# Mutational analysis of a minibinder against the toxin RelE

The target was RelE, the toxin of a bacterial addiction module. The binding site combined a helical surface, bearing both hydrophobic and basic side chains, with a strand near the amino terminus.

Target sequence: MYKIDITKAAGKFIKKLPPKQYRQVVSTILALRENPKPNDSKQLSGYSEYYRVDIGEYRIVYRFDNDTVYIAVIGNRNDDEVYRRFKQQNQ

Starting minibinder (73 residues): ENYIAEVKKEDGDYVVDMVDLGEPDLETHAVLTEDGEPFALIYDKKKDSYTATNDDKELIKLHKKIVEKAKAQ

Structure prediction before any mutation:
């Protein structure tokens, strides 16, 4: 089972979610411990190491090695801000 | 609508309750599961990041920390 590492920014985003969305997002992250490439995951365009999964209105951008799933950014899936923040972190 | 989940073990069962403590502590954050066991996000100062856990010992330790912090306020 993989370990979970969530960036400080992603963690702060999760903590501000309403209770239902909070539970949905965290449950999705915990499921990545058993399978970091679920059937509904996709590689992030332009970044072969990174994947994304969507839950409700939200998108979770992450990568993983043999040991740990690293949650990089979480945001609204219809908002380009997720990709802007992700690009800033990876430059 | 900030919240923190209080997790405690009673007679072999988890009891999880939503407790509004105002602004959540960045270092301590307990959460509810949707359909099962409780879990928590825990800030790790060494990594400057969060971890997630559903381990009994960690959840009980977090619950004690939350209760003590609430009493100090």
């Amino acid at each position: 089972m993989y370990k979970i590492d969530i960036t400080k920014a992603a963690g702060k985003f999760i903590k501000k979610l309403p209770p239902k969305q909070y539970r949905q997002v965290v449950s999705t992250i915990l499921a990545l411990r058993e399978n970091p490439k679920p059937n509904d995951s996709k590689q992030l365009s332009g970044y072969s190491e990174y994947y994304r999964v969507d839950i409700g209105e939200y998108r979770i951008v992450y990568r993983f090695d043999n040991d740990t799933v690293y949650i990089a950014v979480i945001g609204n899936r219809n908002d380009d801000e997720v990709y802007r923040r992700f690009k800033q972190q990876n430059q | 609508e900030n919240y923190i989940a209080e997790v405690k073990k009673e007679d072999g069962d988890y009891v999880v309750d939503m407790v509004d403590l105002g602004e959540p502590d960045l270092e301590t954050h307990a959460v509810l599961t949707e359909d099962g066991e409780p879990f928590a996000l825990i800030y790790d100062k060494k990594k400057d990041s969060y971890t997630a856990t559903n381990d009994d010992k960690e959840l009980i330790k977090l619950h004690k920390k939350i209760v003590e912090k609430a009493k100090a306020q």

In the starting model, binder Tyr50 paired its backbone with target Ile6, while binder His29, Val31, Phe39 and Leu41 lay against the helices. All structures and mutational effects reported here came from computation, and none was measured in the laboratory. Each variant was made from, and compared with, the current lead, meaning the best design up to that point.

## The periphery and the loop facing the helices

Variant 1 combined two binder mutations, threonine 28 to isoleucine in strand 3 and aspartate 55 to glutamate in a loop. Neither original residue had a persistent target contact. The pair was predicted to be strongly advantageous and became the current lead. The new side chains also made no lasting contact, but binder Glu10 now reached target Pro19, binder Asp13 reached Pro19 and Arg23, and binder Phe39 left Leu30. An indirect effect on the fold or its seating was plausible, though neither mutation could be credited alone.

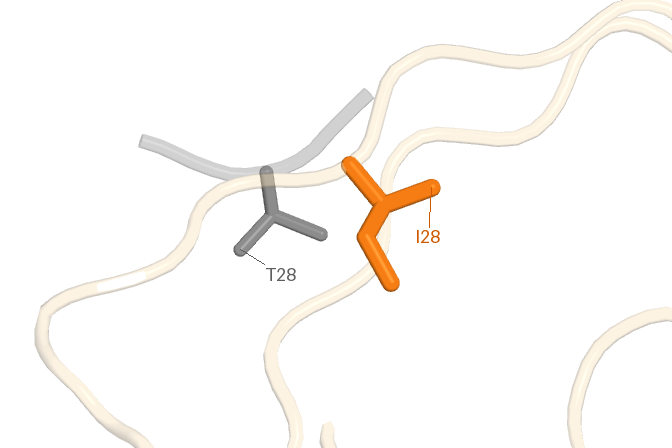
Threonine 28 to isoleucine, with the old side chain gray and the new one orange; target residues, blue in the close-ups, are too distant to appear here. These views use one predicted model apiece and draw its polar contacts as dashes; a bond that most other predictions lack is treated as absent in the text.

Variant 2 changed loop residues glutamate 37 to glutamine and phenylalanine 39 to tryptophan. Glu37 had no regular partner, whereas Phe39 rested on target Tyr22, Arg23 and Val26. The combination was predicted to be severely damaging. Tryptophan kept those contacts and added a hydrogen bond to target Ser27, while binder Asp13 ceased to pack against Arg23. The larger ring may have disturbed its surroundings, but its effect was not isolated.

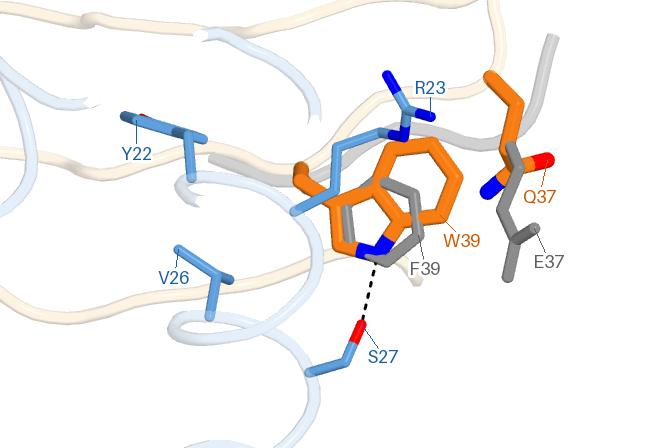
Phenylalanine 39 to tryptophan and glutamate 37 to glutamine, with target Tyr22, Arg23, Val26 and Ser27.

Variant 3 paired the same phenylalanine 39 to tryptophan mutation with valine 16 to isoleucine, at a strand 2 position lacking stable target contact. It was predicted to be highly damaging. Tryptophan again covered target Tyr22, Arg23 and Val26, and binder Glu55 gained a salt bridge to Arg33, but binder Leu41 lost Gly11 and Val26. As the mutation common to both variants, tryptophan was the likelier cause, although it was never tested alone.

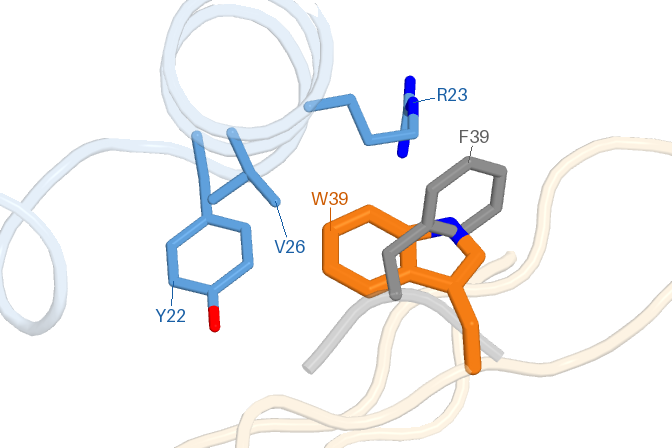
Phenylalanine 39 to tryptophan beside target Tyr22, Arg23 and Val26, with the old binder superposed on the new pose.

Variant 4 changed leucine 21 to lysine, at a loop position that did not consistently engage RelE. The mutation was predicted to be tolerated, with essentially no change, and was not carried forward. Lysine found no partner either, suggesting that its charge stayed outside the interface.

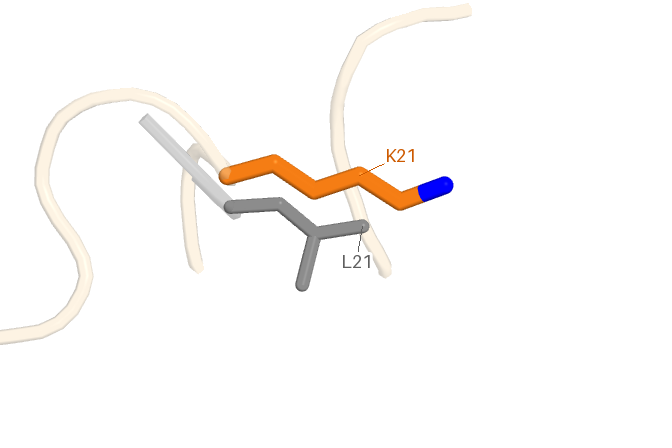
Leucine 21 to lysine, with no target residue near enough to be drawn.

## The face of the binder sheet

Variant 5 changed histidine 29 to glutamate in strand 3. The histidine lay against target Lys15 and Tyr22 and made a backbone hydrogen bond to the latter. The predicted effect was severely damaging. Glutamate retained only Lys15, and binder Val31 and Thr33 both lost Arg23, with Val31 also leaving Pro19. A negative charge near the lysine apparently could not replace a ring seated against the tyrosine.

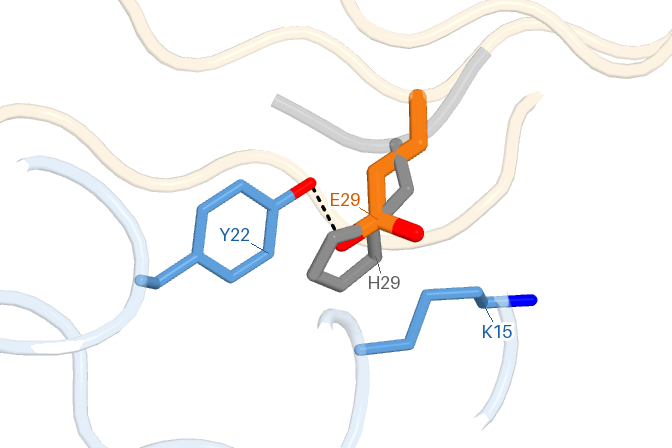
Histidine 29 to glutamate, with target Lys15 and Tyr22.

Variant 6 changed leucine 41 to alanine in strand 4. This leucine touched target Gly11, Ile14, Tyr22 and Val26, with a backbone hydrogen bond to Tyr22. Truncation was predicted to be highly damaging, and the complex could not be modelled reliably. A methyl group was probably too small to cover this hydrophobic patch.

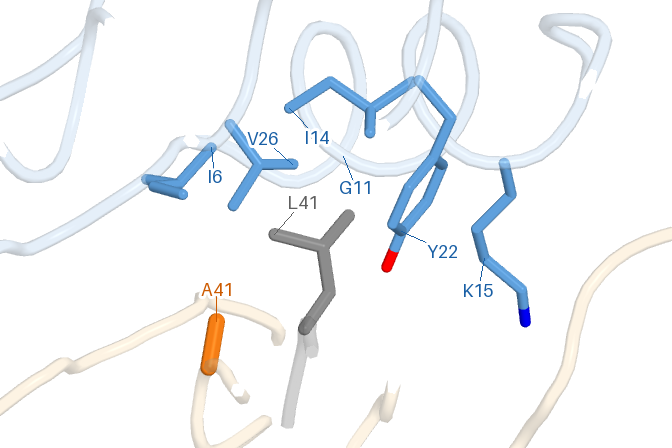
Leucine 41 to alanine, with target residues including Gly11, Ile14, Tyr22 and Val26.

Variant 7 combined leucine 41 to phenylalanine, at that same patch, with threonine 33 to valine, at a loop position touching target Arg23. Together they were predicted to be strongly damaging. Val33 no longer held Arg23, while Phe41 gained target Ile6 but lost Val26 and the hydrogen bond to Tyr22. Binder Asp13 and Val31 also withdrew from Pro19. Either mutation could have contributed.

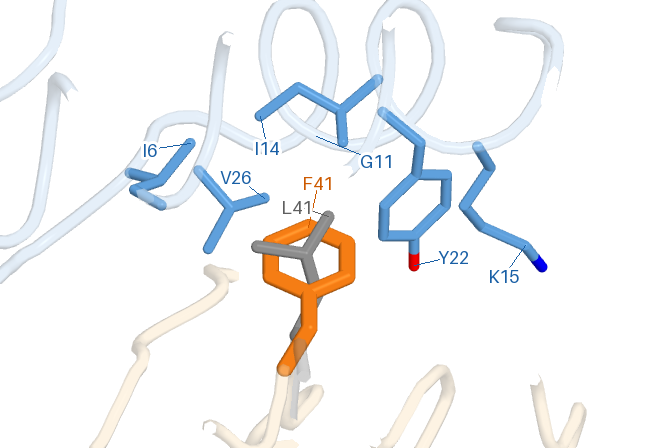
Leucine 41 to phenylalanine, with target Ile6, Gly11, Ile14, Lys15, Tyr22 and Val26.

Variant 8 changed alanine 52 to tyrosine in strand 5, where the methyl group met target Leu30. This was predicted to be severely damaging. Tyrosine reached both Val26 and Leu30, but binder Asp13 and Val31 lost their packing against Arg23, as did binder Phe39 against Tyr22. The ring may have acted as a wedge, gaining local contact at the expense of the wider fit.

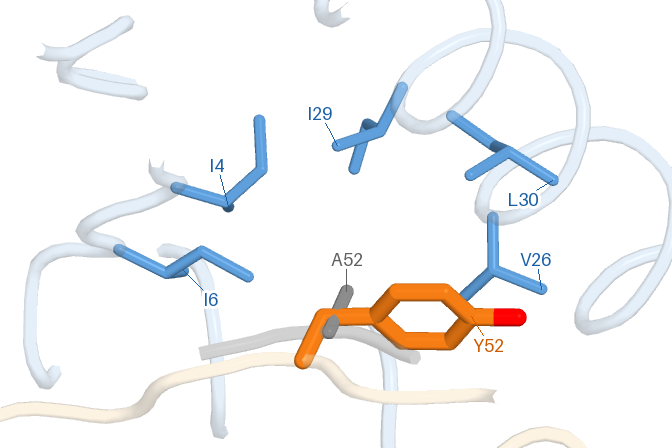
Alanine 52 to tyrosine, with target Ile4, Ile6, Val26, Ile29 and Leu30.

Variant 9 changed leucine 41 to tryptophan, opposite target Gly11, Ile14, Tyr22 and Val26. The substitution was predicted to be highly damaging, and no dependable binding arrangement emerged. The indole was presumably too bulky, which, alongside the alanine result, suggested a narrow size requirement.

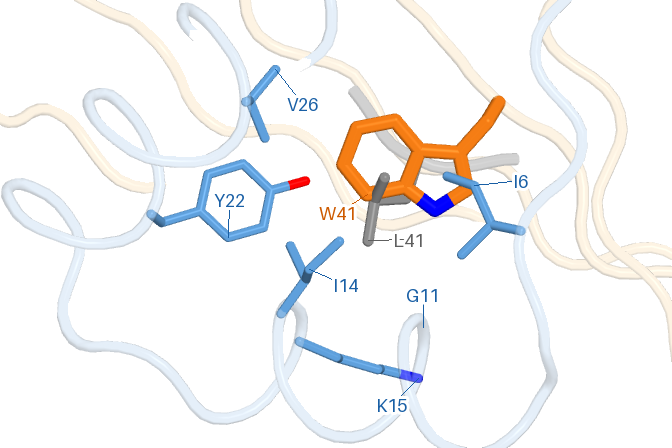
Leucine 41 to tryptophan, with target residues including Gly11, Ile14, Tyr22 and Val26.

Variant 10 changed valine 31 to methionine in strand 3, where valine contacted target Pro19, Tyr22 and Arg23. A strongly damaging effect was predicted. Methionine kept Pro19 and Tyr22 but not Arg23, while binder Leu41 lost Val26 and binder Ala52 lost Leu30. A short, branched residue suits a strand and probably let the sheet approach more closely than the longer, flexible chain did.

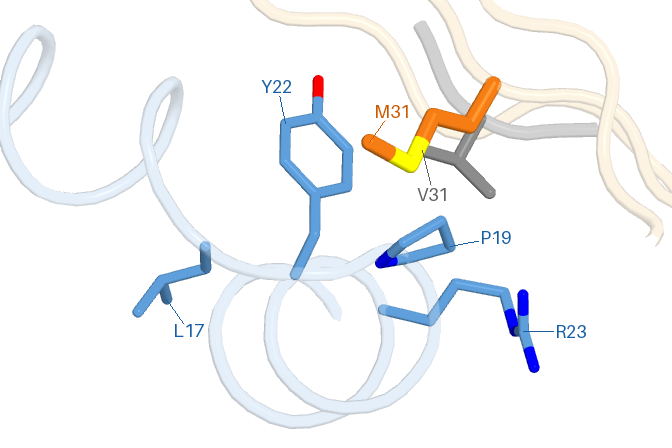
Valine 31 to methionine, with target Leu17, Pro19, Tyr22 and Arg23.

## The hydrophobic center and its charged flanks

Variant 11 combined tyrosine 43 to aspartate in strand 4 with aspartate 48 to glutamine in strand 5. Tyr43 only grazed target Lys8, whereas Asp48 formed a salt bridge with it. The pair was predicted to be severely damaging, leaving the binder's placement uncertain. Removing the charge at position 48, or weakening the sheet with aspartate at position 43, could each have been responsible.

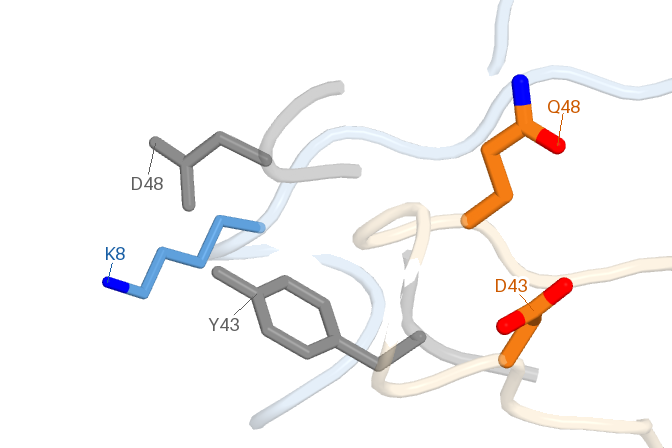
Aspartate 48 to glutamine and tyrosine 43 to aspartate near target Lys8, with the variant superposed on the earlier pose.

Variant 12 changed aspartate 13 to serine in strand 2 and phenylalanine 39 to proline. Asp13 touched target Pro19 and formed a salt bridge with Arg23, and Phe39 covered Tyr22, Arg23 and Val26. This variant was predicted to be highly damaging and gave no convincing complex. Proline would remove the aromatic surface and constrain the loop, but its effect could not be separated from that of serine.

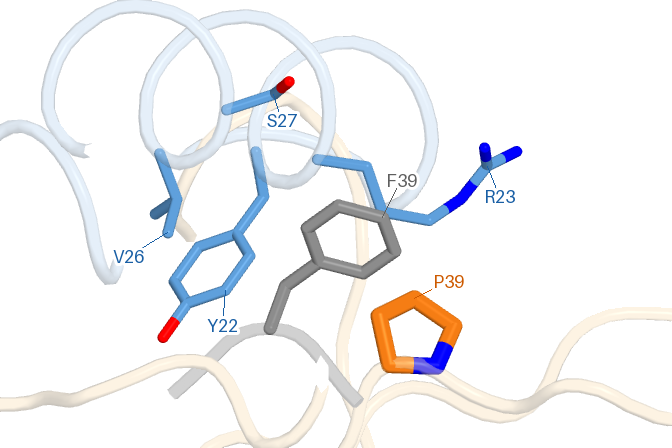
Phenylalanine 39 to proline beside target Tyr22, Arg23, Val26 and Ser27, with the variant superposed on the earlier pose.

Variant 13 carried leucine 41 to phenylalanine alone, at the patch around target Ile14 and Val26. It was predicted to be strongly damaging even with binder Thr33 intact. The ring gained target Ile6 and Lys15 but lost Val26 and the Tyr22 hydrogen bond, and binder Val31 left Pro19 and Arg23. New polar links from binder Asn54 and Glu55 to Arg33 did not compensate. The patch seemed to require the size and shape of leucine as well as its hydrophobicity.

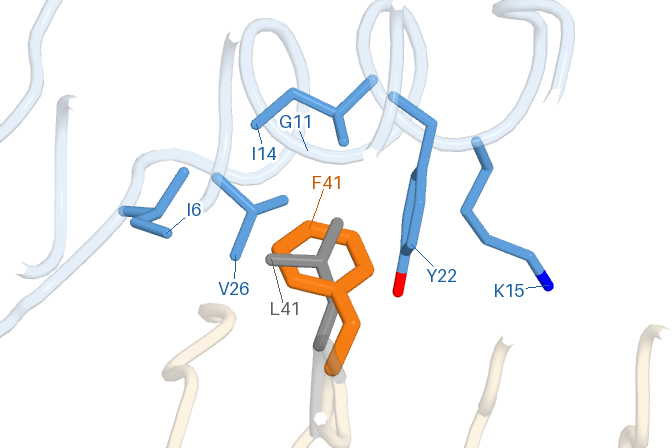
Leucine 41 to phenylalanine as a single mutation, with target Ile6, Gly11, Ile14, Lys15, Tyr22 and Val26.

Variant 14 changed aspartate 11 to histidine in a loop that merely brushed target Pro19. The mutation was predicted to be severely damaging, and the binder could not be placed with confidence. So slight an original contact did not explain the result.

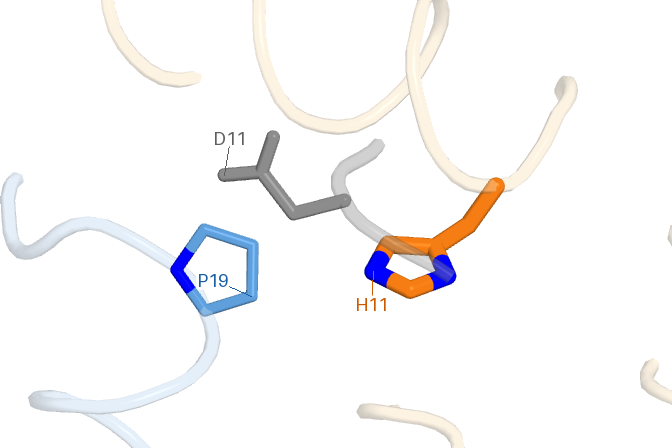
Aspartate 11 to histidine near target Pro19, with the variant superposed on the earlier pose.

## The paired strand and the rim near target Pro19

Variant 15 changed aspartate 48 to tryptophan and tyrosine 50 to serine, both in strand 5. Asp48 bridged to target Lys8, while Tyr50 paired with the Ile6 backbone and lay across Ile6, Lys8, Gly11 and Lys15. The predicted outcome was highly damaging, with no trustworthy model of the complex. Losing both a charge pair and a broad aromatic contact may have unseated the strand, although their shares were unresolved.

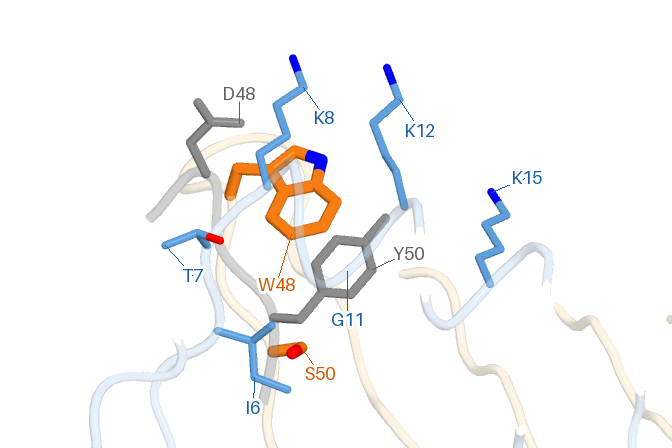
Tyrosine 50 to serine and aspartate 48 to tryptophan, with target residues including Ile6, Lys8, Gly11 and Lys15.

Variant 16 changed aspartate 13 to glycine, removing the side chain that met target Pro19 and formed a salt bridge with Arg23. This was predicted to be advantageous, and the variant became the current lead. Glycine only skimmed Pro19, but binder Val31 and Glu37 gained backbone hydrogen bonds to Arg23. Binder Phe39 exchanged Tyr22 for Leu30, while binder Glu10 lost Pro19 and Leu41 lost Gly11. Releasing the arginine may have let it settle more favorably against the binder backbone.

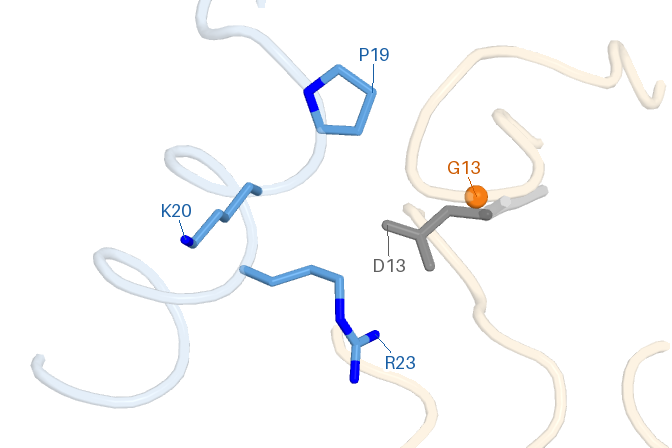
Aspartate 13 to glycine, with target Pro19, Lys20 and Arg23.

Variant 17, built on the Gly13 lead, changed alanine 52 to isoleucine opposite target Leu30. It was predicted to be strongly damaging. Isoleucine contacted target Val26, Ile29 and Leu30, but both newly acquired hydrogen bonds to Arg23 disappeared. As with tyrosine, added bulk here probably shifted the binder away from contacts elsewhere.

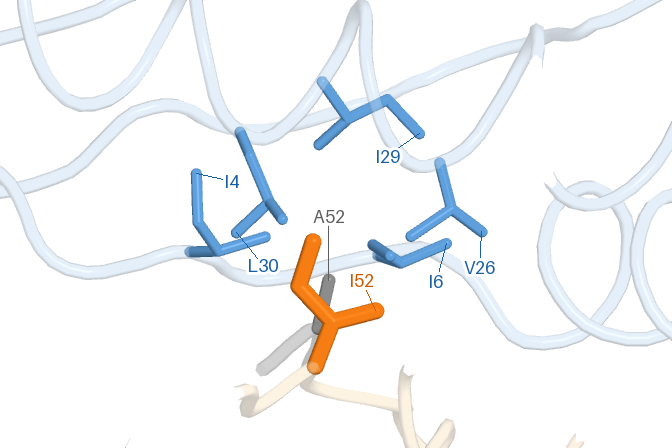
Alanine 52 to isoleucine, with target Ile4, Ile6, Val26, Ile29 and Leu30.

## The interface as a whole

The best design was variant 16, which carried threonine 28 to isoleucine, aspartate 55 to glutamate and aspartate 13 to glycine. Together these were predicted to be strongly advantageous relative to the start, and the interface was modelled with confidence.

Final minibinder: ENYIAEVKKEDGGYVVDMVDLGEPDLEIHAVLTEDGEPFALIYDKKKDSYTATNEDKELIKLHKKIVEKAKAQ

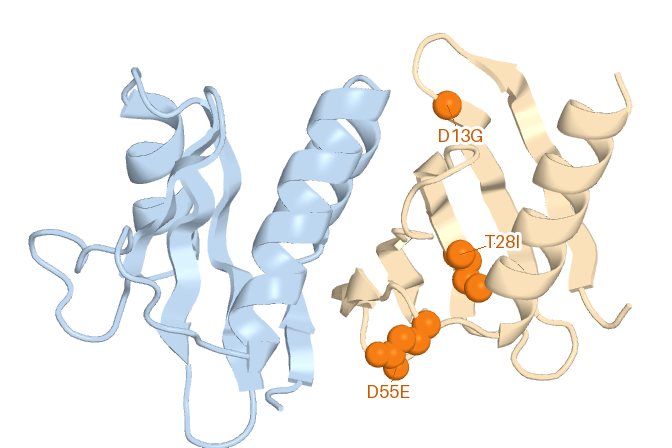
The final complex, with RelE pale blue, the binder pale orange and the side chains that differ from the start as orange spheres.

The predictions favored a closely fitted sheet against the RelE helices. On the binder, this meant leucine at position 41 against target Ile14, Tyr22 and Val26, compact valine at 31, histidine at 29 against Lys15 and Tyr22, and small alanine at 52 beside Leu30. Paired mutations gave less direct support for keeping phenylalanine at 39, an acid at 48 facing target Lys8, and tyrosine at 50 on the strand paired with Ile6. Glycine was preferred to aspartate at 13, with target Arg23 bonding to the binder backbone, whereas aspartate was preferred to histidine at 11. Binder Ile28 and Glu55 were favored as a pair, without direct contacts.

The predictions argued against shrinking or enlarging binder Leu41, lengthening Val31, adding bulk at Ala52 or placing glutamate at position 29. Larger side chains often gained local contacts while the design as a whole worsened, frequently with weaker packing around target Pro19 and Arg23.